# Substitutions in a nanobody against a Rhodobacterales surface antigen domain

A methionine projects from a β-strand of the target, a surface antigen domain-containing protein from unclassified Rhodobacterales. On one side of it lie strands rich in small residues, and on the other a proline-bearing loop. The binder was a nanobody modelled against this surface. All structures and changes in binding described here came from computation, not from experiment.

Target sequence: MISRPALAAALVIGVSLSSAAQAQYFLRPLNADGIGKAEWSQMSAAAKRLYHPEIQAEGAVTTWTSPSGAAGSVTLERVETRADGAPCVLLRYEVMTPALSAPDVARARRCRQPNGTWLISAQ

Starting nanobody: QVQLQESGGGLVQAGGSLRLSCAASGNPSRYAVMGWYRQAPGKEREFVAAITWDGVAKYADSVKGRFTISRDNAKNTVYLQMNSLKPEDTAVYYCASGAGRYWGQGTQVTVSS

Backbone model:
């Protein structure tokens, strides 16, 4: 009987990682209090000013505030080029909010897609 | 190393005023958001005020209208002007940077009735 080649070829079914899995590296989950839809919108707008329409210099900083009393900043820590040529930015987020007993810090990477949109990238 | 130093605390009667200072050293961009927190005996540390480097301030509801946060970027210093002080404002006040884990050593504010 001819043994089949190992079907552990576990055929790499080409399953892309979902956007939800990538979004989990965007910000740390422990500071959801005081960070609602308006705060996320302000942070996203502040972050976008660092890379759209033009990528700013490394070290550039934007700030934001919200009606709920949150304040934060986004810093462009690094500009990178991915192996496929896509430009990427590493962003540092710093947040103070009345709901938290301490400031919080998170990092995210965003890369420009061929269609011009910017998505969070796991690496 | 600690790069934040608070000063200006003390004993004051209710209705009085104090001004706290926080001298920050190093690159001002690392202090894009600065703030004050406080901790009273037996309570968790709580937010008091924050200020962005371009001067936009936010306050806890309990201090709004009585406290003013400001900054002097040339001196890399943040201030908390505390007016109409109440016994409930008694706490150790801490300066913090938005970078997270850096705190000053704190300055005691005691408001007597």
């Amino acid at each position: 009987m001819i043994s089949r080649p190992a079907l552990a070829a576990a055929l790499v079914i080409g399953v892309s990682l979902s956007s939800a899995a990538q979004a989990q590296y965007f910000l740390r989950p422990l500071n959801a209090d005081g960070i609602g839809k308006a705060e996320w919108s302000q942070m996203s707008a502040a972050a976008k000013r660092l890379y759209h329409p033009e990528i700013q210099a490394e070290g550039a900083v934007t700030t934001w505030t919200s009606p709920s009393g949150a304040a934060g900043s986004v810093t462009l820590e690094r500009v990178e080029t991915r192996a496929d040529g896509a430009p990427c930015v590493l962003l540092r987020y710093e947040v103070m909010t009345p709901a938290l007993s301490a400031p919080d810090v998170a990092r995210a990477r965003r890369c420009r897609q061929p269609n011009g949109t910017w998505l969070i990238s796991a690496q | 190393q600690v790069q934040l130093q608070e000063s200006g605390g003390g004993l004051v009667q209710a209705g009085g005023s104090l001004r706290l200072s926080c001298a920050a050293s190093g690159n001002p961009s690392r202090y894009a958001v600065m703030g004050w927190y406080r901790q009273a005996p037996g309570k968790e540390r709580e937010f008091v005020a924050a200020i962005t480097w371009d001067g936009v301030a936010k306050y806890a509801d309990s201090v709004k209208g009585r406290f003013t946060i400001s900054r002097d970027n040339a001196k890399n210093t943040v201030y908390l002007q505390m007016n109409s002080l109440k016994p409930e404002d008694t706490a150790v006040y801490y300066c913090a940077s938005g970078a997270g884990r850096y705190w000053g050593q704190g300055t005691q504010v005691t408001v007597s009735s």

Residues are numbered sequentially along each chain, not by an antibody scheme. At the start, nanobody Val33 and Ala50 rested on the target's Met96. CDR2 lay along target Thr63 and Thr65, while framework residues Tyr37, Phe47 and Trp103 covered the target loop from Thr97 to Pro103. Each mutant was compared with its parent sequence, the best design up to that point.

## A50L and V56S

With A50L and V56S in CDR2, predicted binding dropped. Leu50 kept alanine's contact with target Met96 and also reached Ala71, but Ser56 only grazed target Thr65, against which valine had packed. Nanobody Asp54 also lost its hydrogen bond to target Thr63, and a new one from Ser29 to target Arg92 evidently did not compensate.

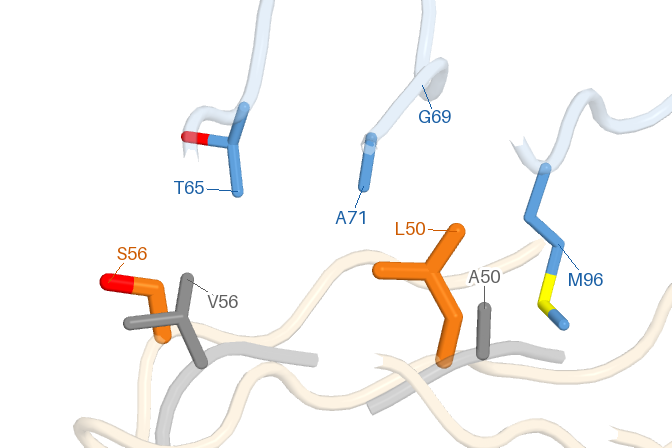
A50L and V56S near target Thr65, Ala71 and Met96, with old side chains in gray, new ones in orange and target residues in blue. In every panel, a dashed line is a polar contact in that particular model; the text counts only contacts that most of the models share.

## A50L and V56I

The next mutant paired A50L with V56I, and modelled binding worsened. Ile56 preserved the packing on target Thr65, although nanobody Lys58 lost its own. In both Leu50 mutants, nanobody Val33 parted from target Ser73, suggesting that leucine crowded the area beside Met96.

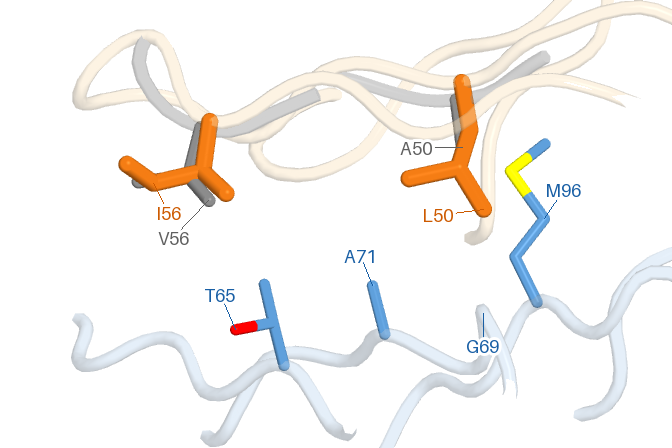
A50L and V56I with target Thr65, Gly69, Ala71 and Met96.

## A32Y and W53R

When A32Y and W53R were introduced, binding was predicted to weaken. In CDR1, Tyr32 turned marginal contacts into packing on target Thr63, Gly72 and Ser73, with a hydrogen bond to the Gly72 backbone. In CDR2, Arg53 lost tryptophan's faint touch on Thr63. The nanobody shifted, pulling its Val33 off target Gly72, Ser73 and Met96, so the new contacts may have come at the expense of more central ones.

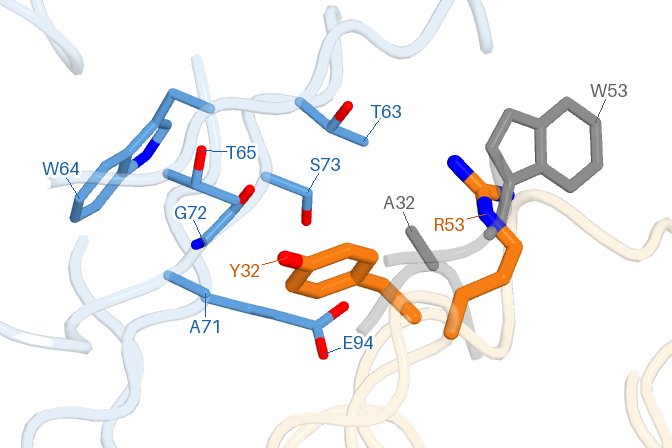
A32Y and W53R with target Thr63, Gly72, Ser73 and neighbouring residues.

## A32V and K58Q

A32V with K58Q lowered predicted binding sharply. Val32 had no stable contact with the target. In CDR2, Gln58 retained lysine's packing on target Thr65 and Gly69 and its hydrogen bond to the Ser66 backbone, and added another to the Ala70 backbone. Nanobody Arg101 even gained a salt bridge to target Asp104. These contacts did not explain the decline.

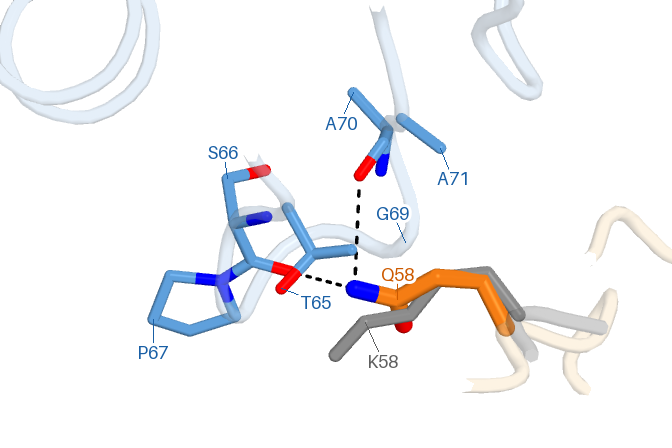
K58Q beside target Thr65, Ser66, Gly69 and Ala70.

## K58M and A99L

For K58M and A99L, the computed result was much worse binding, with no reliable placement of the nanobody. Methionine could not supply the hydrogen bond that Lys58 had donated to target Ser66. Leucine added bulk in CDR3, where Ala99 had skimmed target Glu94 and Val105. Either could have been responsible.

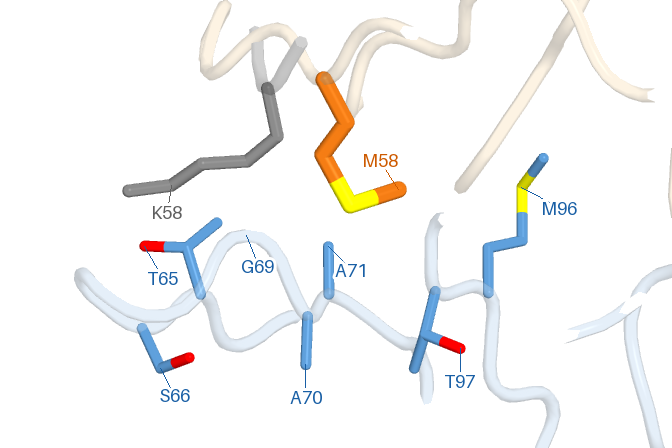
K58M near target Thr65, Ser66 and Gly69.

## R30K and M34G

Placing R30K and M34G in CDR1 greatly weakened modelled binding. Lys30 brushed target Arg92 instead of Glu94, and Gly34 lost methionine's slight contact with target Met96. The pose moved, and nanobody Val33 again left target Gly72, Ser73 and Met96. Position 34 usually points into a nanobody's core, so glycine may have loosened the support for CDR1.

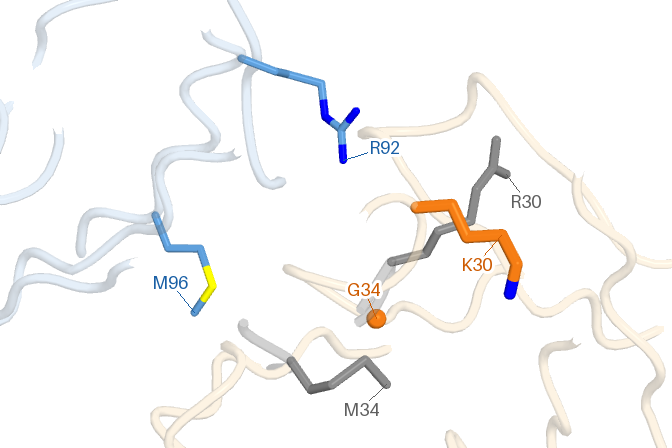
R30K and M34G with target Arg92 and Met96.

## A96I and S97G

With A96I and S97G at the base of CDR3, predicted binding fell steeply and the docking became uncertain. Nanobody Ala96 had packed on target Pro103, and Ser97 had lightly touched both that proline and Met96. A β-branched isoleucine may have fitted poorly there, or glycine may have made the loop too flexible.

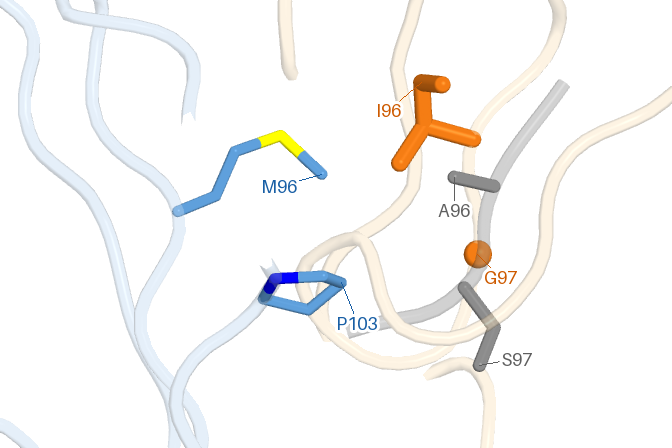
A96I and S97G with target Met96 and Pro103.

## W53L and G98R

W53L and G98R came next, and computed binding was far worse, with no dependable pose. Trp53 had scarcely reached target Thr63. Gly98, in CDR3, had lain close along target residues Glu94 to Met96 and Pro103 to Val105, a position that probably left little room for arginine.

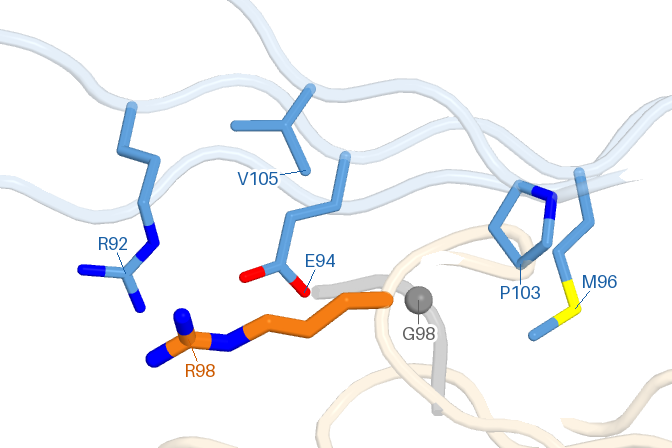
G98R, overlaid on the parent's pose, with target Glu94, Met96, Pro103 and Val105.

## A96V and A99K

Once A96V and A99K entered CDR3, predicted binding weakened greatly and no convincing complex emerged. Lysine might have paired with target Glu94, but nothing showed that it did. Valine, like isoleucine before it, put a branched side chain where alanine had met target Pro103.

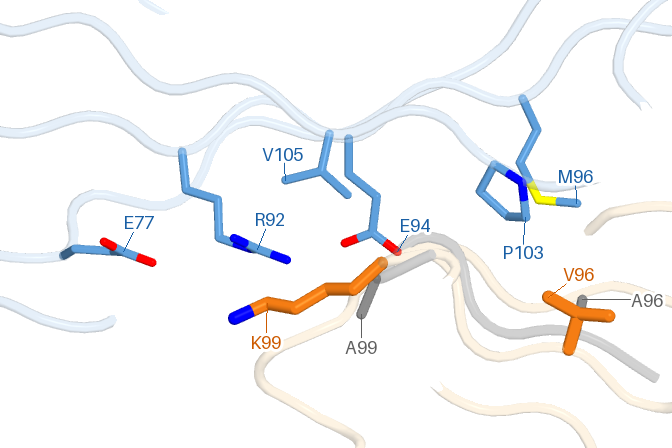
A96V and A99K with target Glu94, Met96, Pro103 and Val105.

## G35D and G100A

G35D with G100A cut modelled binding severely, leaving the pose unresolved. Gly35 of CDR1 had sat next to target Met96, where an aspartate would risk burying a charge against a nonpolar side chain. Gly100 of CDR3 had skirted target Pro103 and Val105, and even a methyl group might have altered that turn.

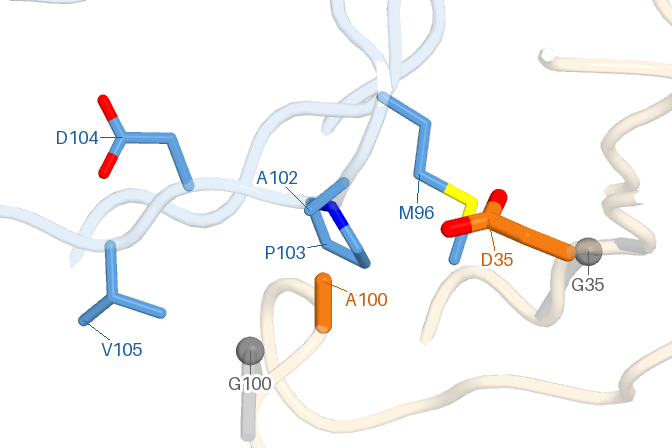
G35D and G100A, overlaid on the parent's pose, with target Met96, Pro103 and Val105.

## R30Y and V56N

For R30Y and V56N, the prediction was improved binding. Arg30 had only brushed target Glu94, whereas Tyr30 packed on target Arg92. An aromatic ring suits the flat guanidinium group of arginine and brings no repelling charge. Asn56 gave up most of valine's contact with target Thr65, which makes tyrosine the likelier contributor, though it was not tested alone. This mutant became the parent sequence.

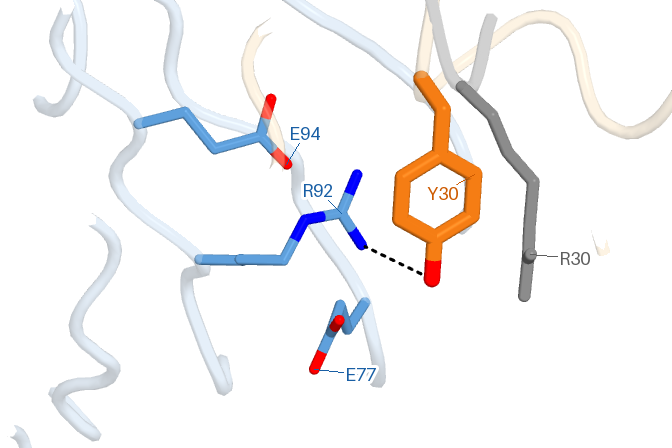
R30Y with target Glu77, Arg92 and Glu94.

## S29Y and A50G

When S29Y and A50G were made in the new parent, predicted binding weakened drastically and the pose was no longer trustworthy. Tyrosine replaced a CDR1 serine that had hydrogen-bonded to target Arg92, and glycine removed the methyl group resting on target Met96. Together with the leucine mutants, this hinted that alanine was about the size that position 50 could use.

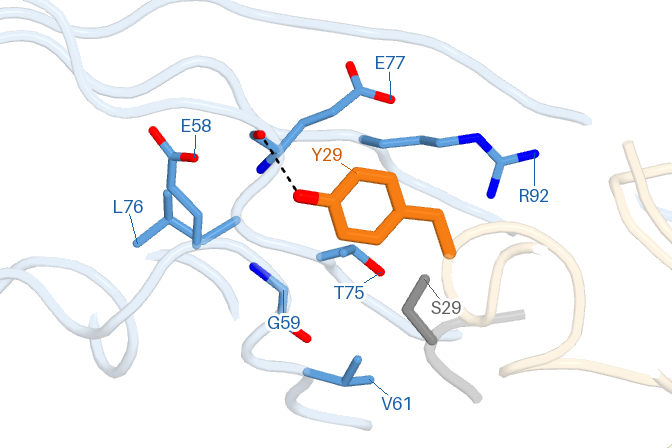
S29Y near target Thr75, Glu77 and Arg92.

## V33I and N56V

With V33I and N56V, computed binding plunged and no clear binding mode remained. Val33 had fitted against target Gly72, Ser73 and Met96, while Asn56 had barely reached Thr65. Since valine at 56 had been compatible with the starting complex, suspicion fell mainly on isoleucine's extra carbon in a snug space.

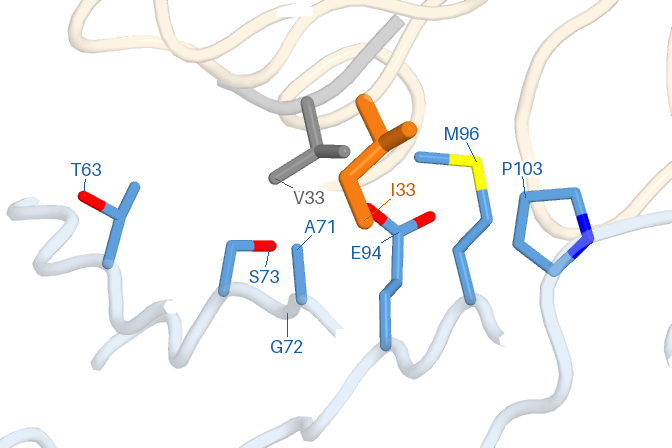
V33I with target Ala71, Gly72, Ser73 and Met96.

## Y30L and A99V

The combination of Y30L and A99V gave worse modelled binding. Leu30 kept only a glancing contact with target Arg92, where tyrosine had packed. Val99 pressed on target Glu94 more closely than alanine had, but a nonpolar group is a poor partner for a carboxylate. The result was consistent with a benefit from the ring at position 30.

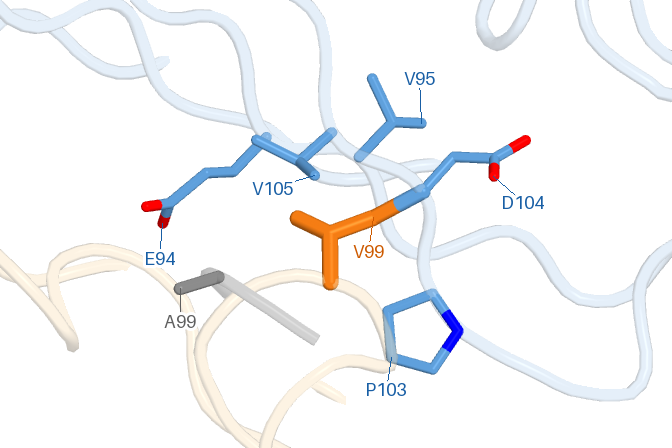
A99V with target Glu94, Pro103 and Val105.

## S29G and G98L

Introducing S29G and G98L left predicted binding much weaker, without a credible pose. Gly29 lacked the hydroxyl that had bonded to target Arg92. Leu98 placed a large side chain where glycine had lain near target Glu94, Met96 and Pro103, and its greasy character might have counted for little if space was the limit.

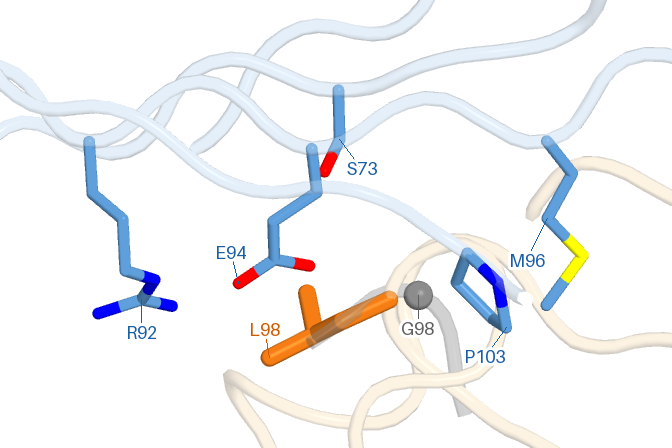
G98L, overlaid on the parent's pose, with target Glu94, Met96 and Pro103.

## A96P and A99S

With A96P and A99S in CDR3, predicted binding rose. Pro96 kept the packing on target Pro103, Ser99 settled against target Val105, and nanobody Phe47 gained contact with target Met96. Proline's compact ring may have steadied the loop's base in a way that valine and isoleucine could not, while serine stayed small beside target Glu94. Their separate contributions were unknown, and both were carried into the parent sequence.

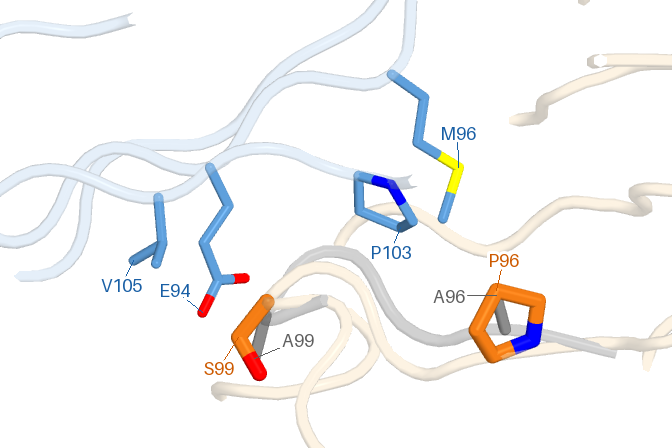
A96P and A99S with target Glu94, Met96, Pro103 and Val105.

## N56V and G98E

For N56V with G98E, modelled binding was far poorer and the nanobody had no well-defined position. The first substitution restored the original valine near target Thr65. The second, the more probable cause, put bulk and negative charge where glycine had approached target Glu94 and Asp104.

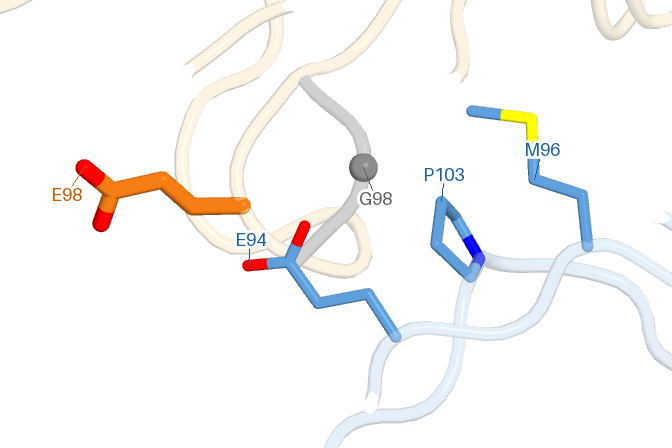
G98E, overlaid on the parent's pose, with target Glu94, Met96 and Pro103.

## Y30D and P96R

When Y30D and P96R were added, computed binding weakened severely and no pose could be trusted. Aspartate offered a charge complementary to target Arg92 but removed the ring that had packed on it. Arginine replaced a compact contact on target Pro103 with a long, charged chain, likely ill suited to that nonpolar spot.

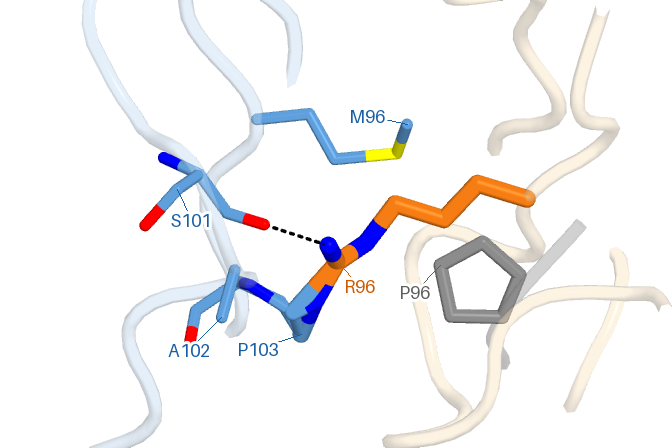
P96R with target Met96, Ser101, Ala102 and Pro103.

## G98D and G100Y

G98D with G100Y reduced predicted binding heavily, again without a settled complex. Both CDR3 glycines had passed close to target Pro103, and Gly98 also bordered the acidic Glu94 and Asp104. Basic, nonpolar and acidic replacements at 98 had all fared badly, always alongside another substitution, which pointed to a need for glycine's small size or backbone freedom.

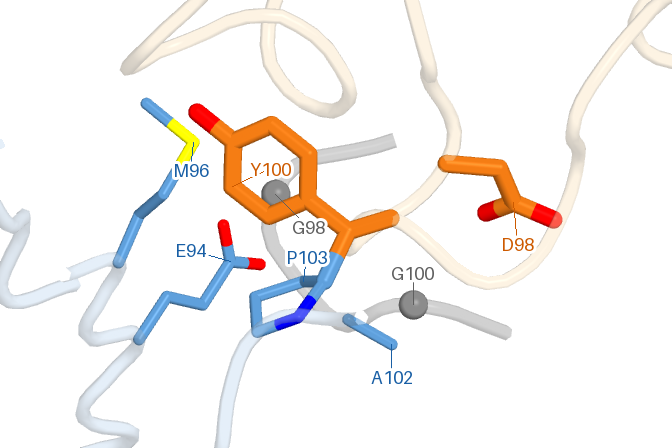
G98D and G100Y with target Glu94, Met96, Ala102 and Pro103.

## What the predictions favored at this site

The best design carried R30Y, V56N, A96P and A99S. It had a confidently modelled interface and better predicted binding than the starting nanobody.

Final nanobody: QVQLQESGGGLVQAGGSLRLSCAASGNPSYYAVMGWYRQAPGKEREFVAAITWDGNAKYADSVKGRFTISRDNAKNTVYLQMNSLKPEDTAVYYCPSGSGRYWGQGTQVTVSS

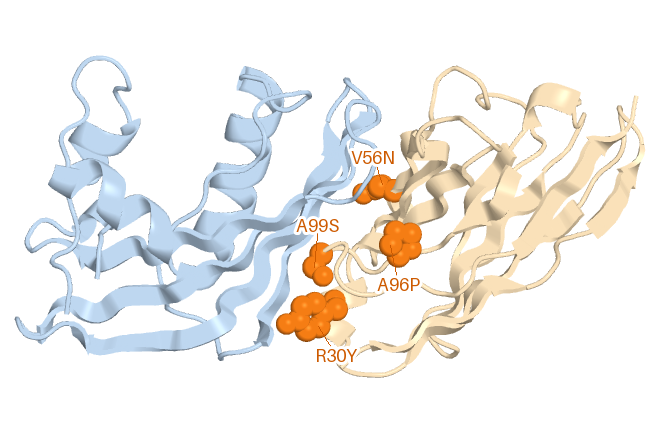
The whole final complex, with the target in pale blue, the nanobody in pale orange and the side chains that differ from the start as orange spheres.

The predictions favored a close, nonpolar fit around target Met96, supplied by nanobody Val33 and Ala50 and by framework Tyr37 and Phe47. Those aromatics, with Trp103, also covered the target loop, where Pro103 met the nanobody's Pro96.

At one edge, target Arg92 was best served by an aromatic ring at nanobody position 30 and a small hydrogen-bonding serine at 29. At the other, nanobody Thr52 and Asp54 engaged target Thr63, and Lys58 packed on Thr65 while bonding to the Ser66 backbone. Close packing from position 56 appeared dispensable. Along CDR3, the predictions favored glycine at 98 and 100 and a small residue such as serine at 99, beside target Val105.

Because substitutions came in pairs, these preferences remain inferences. The models argued against extra bulk at nanobody positions 33, 50 and 98, branched or long charged side chains at 96, and a charge at 35. They also disfavored new peripheral contacts that came with pulling nanobody Val33 away from the target's Met96.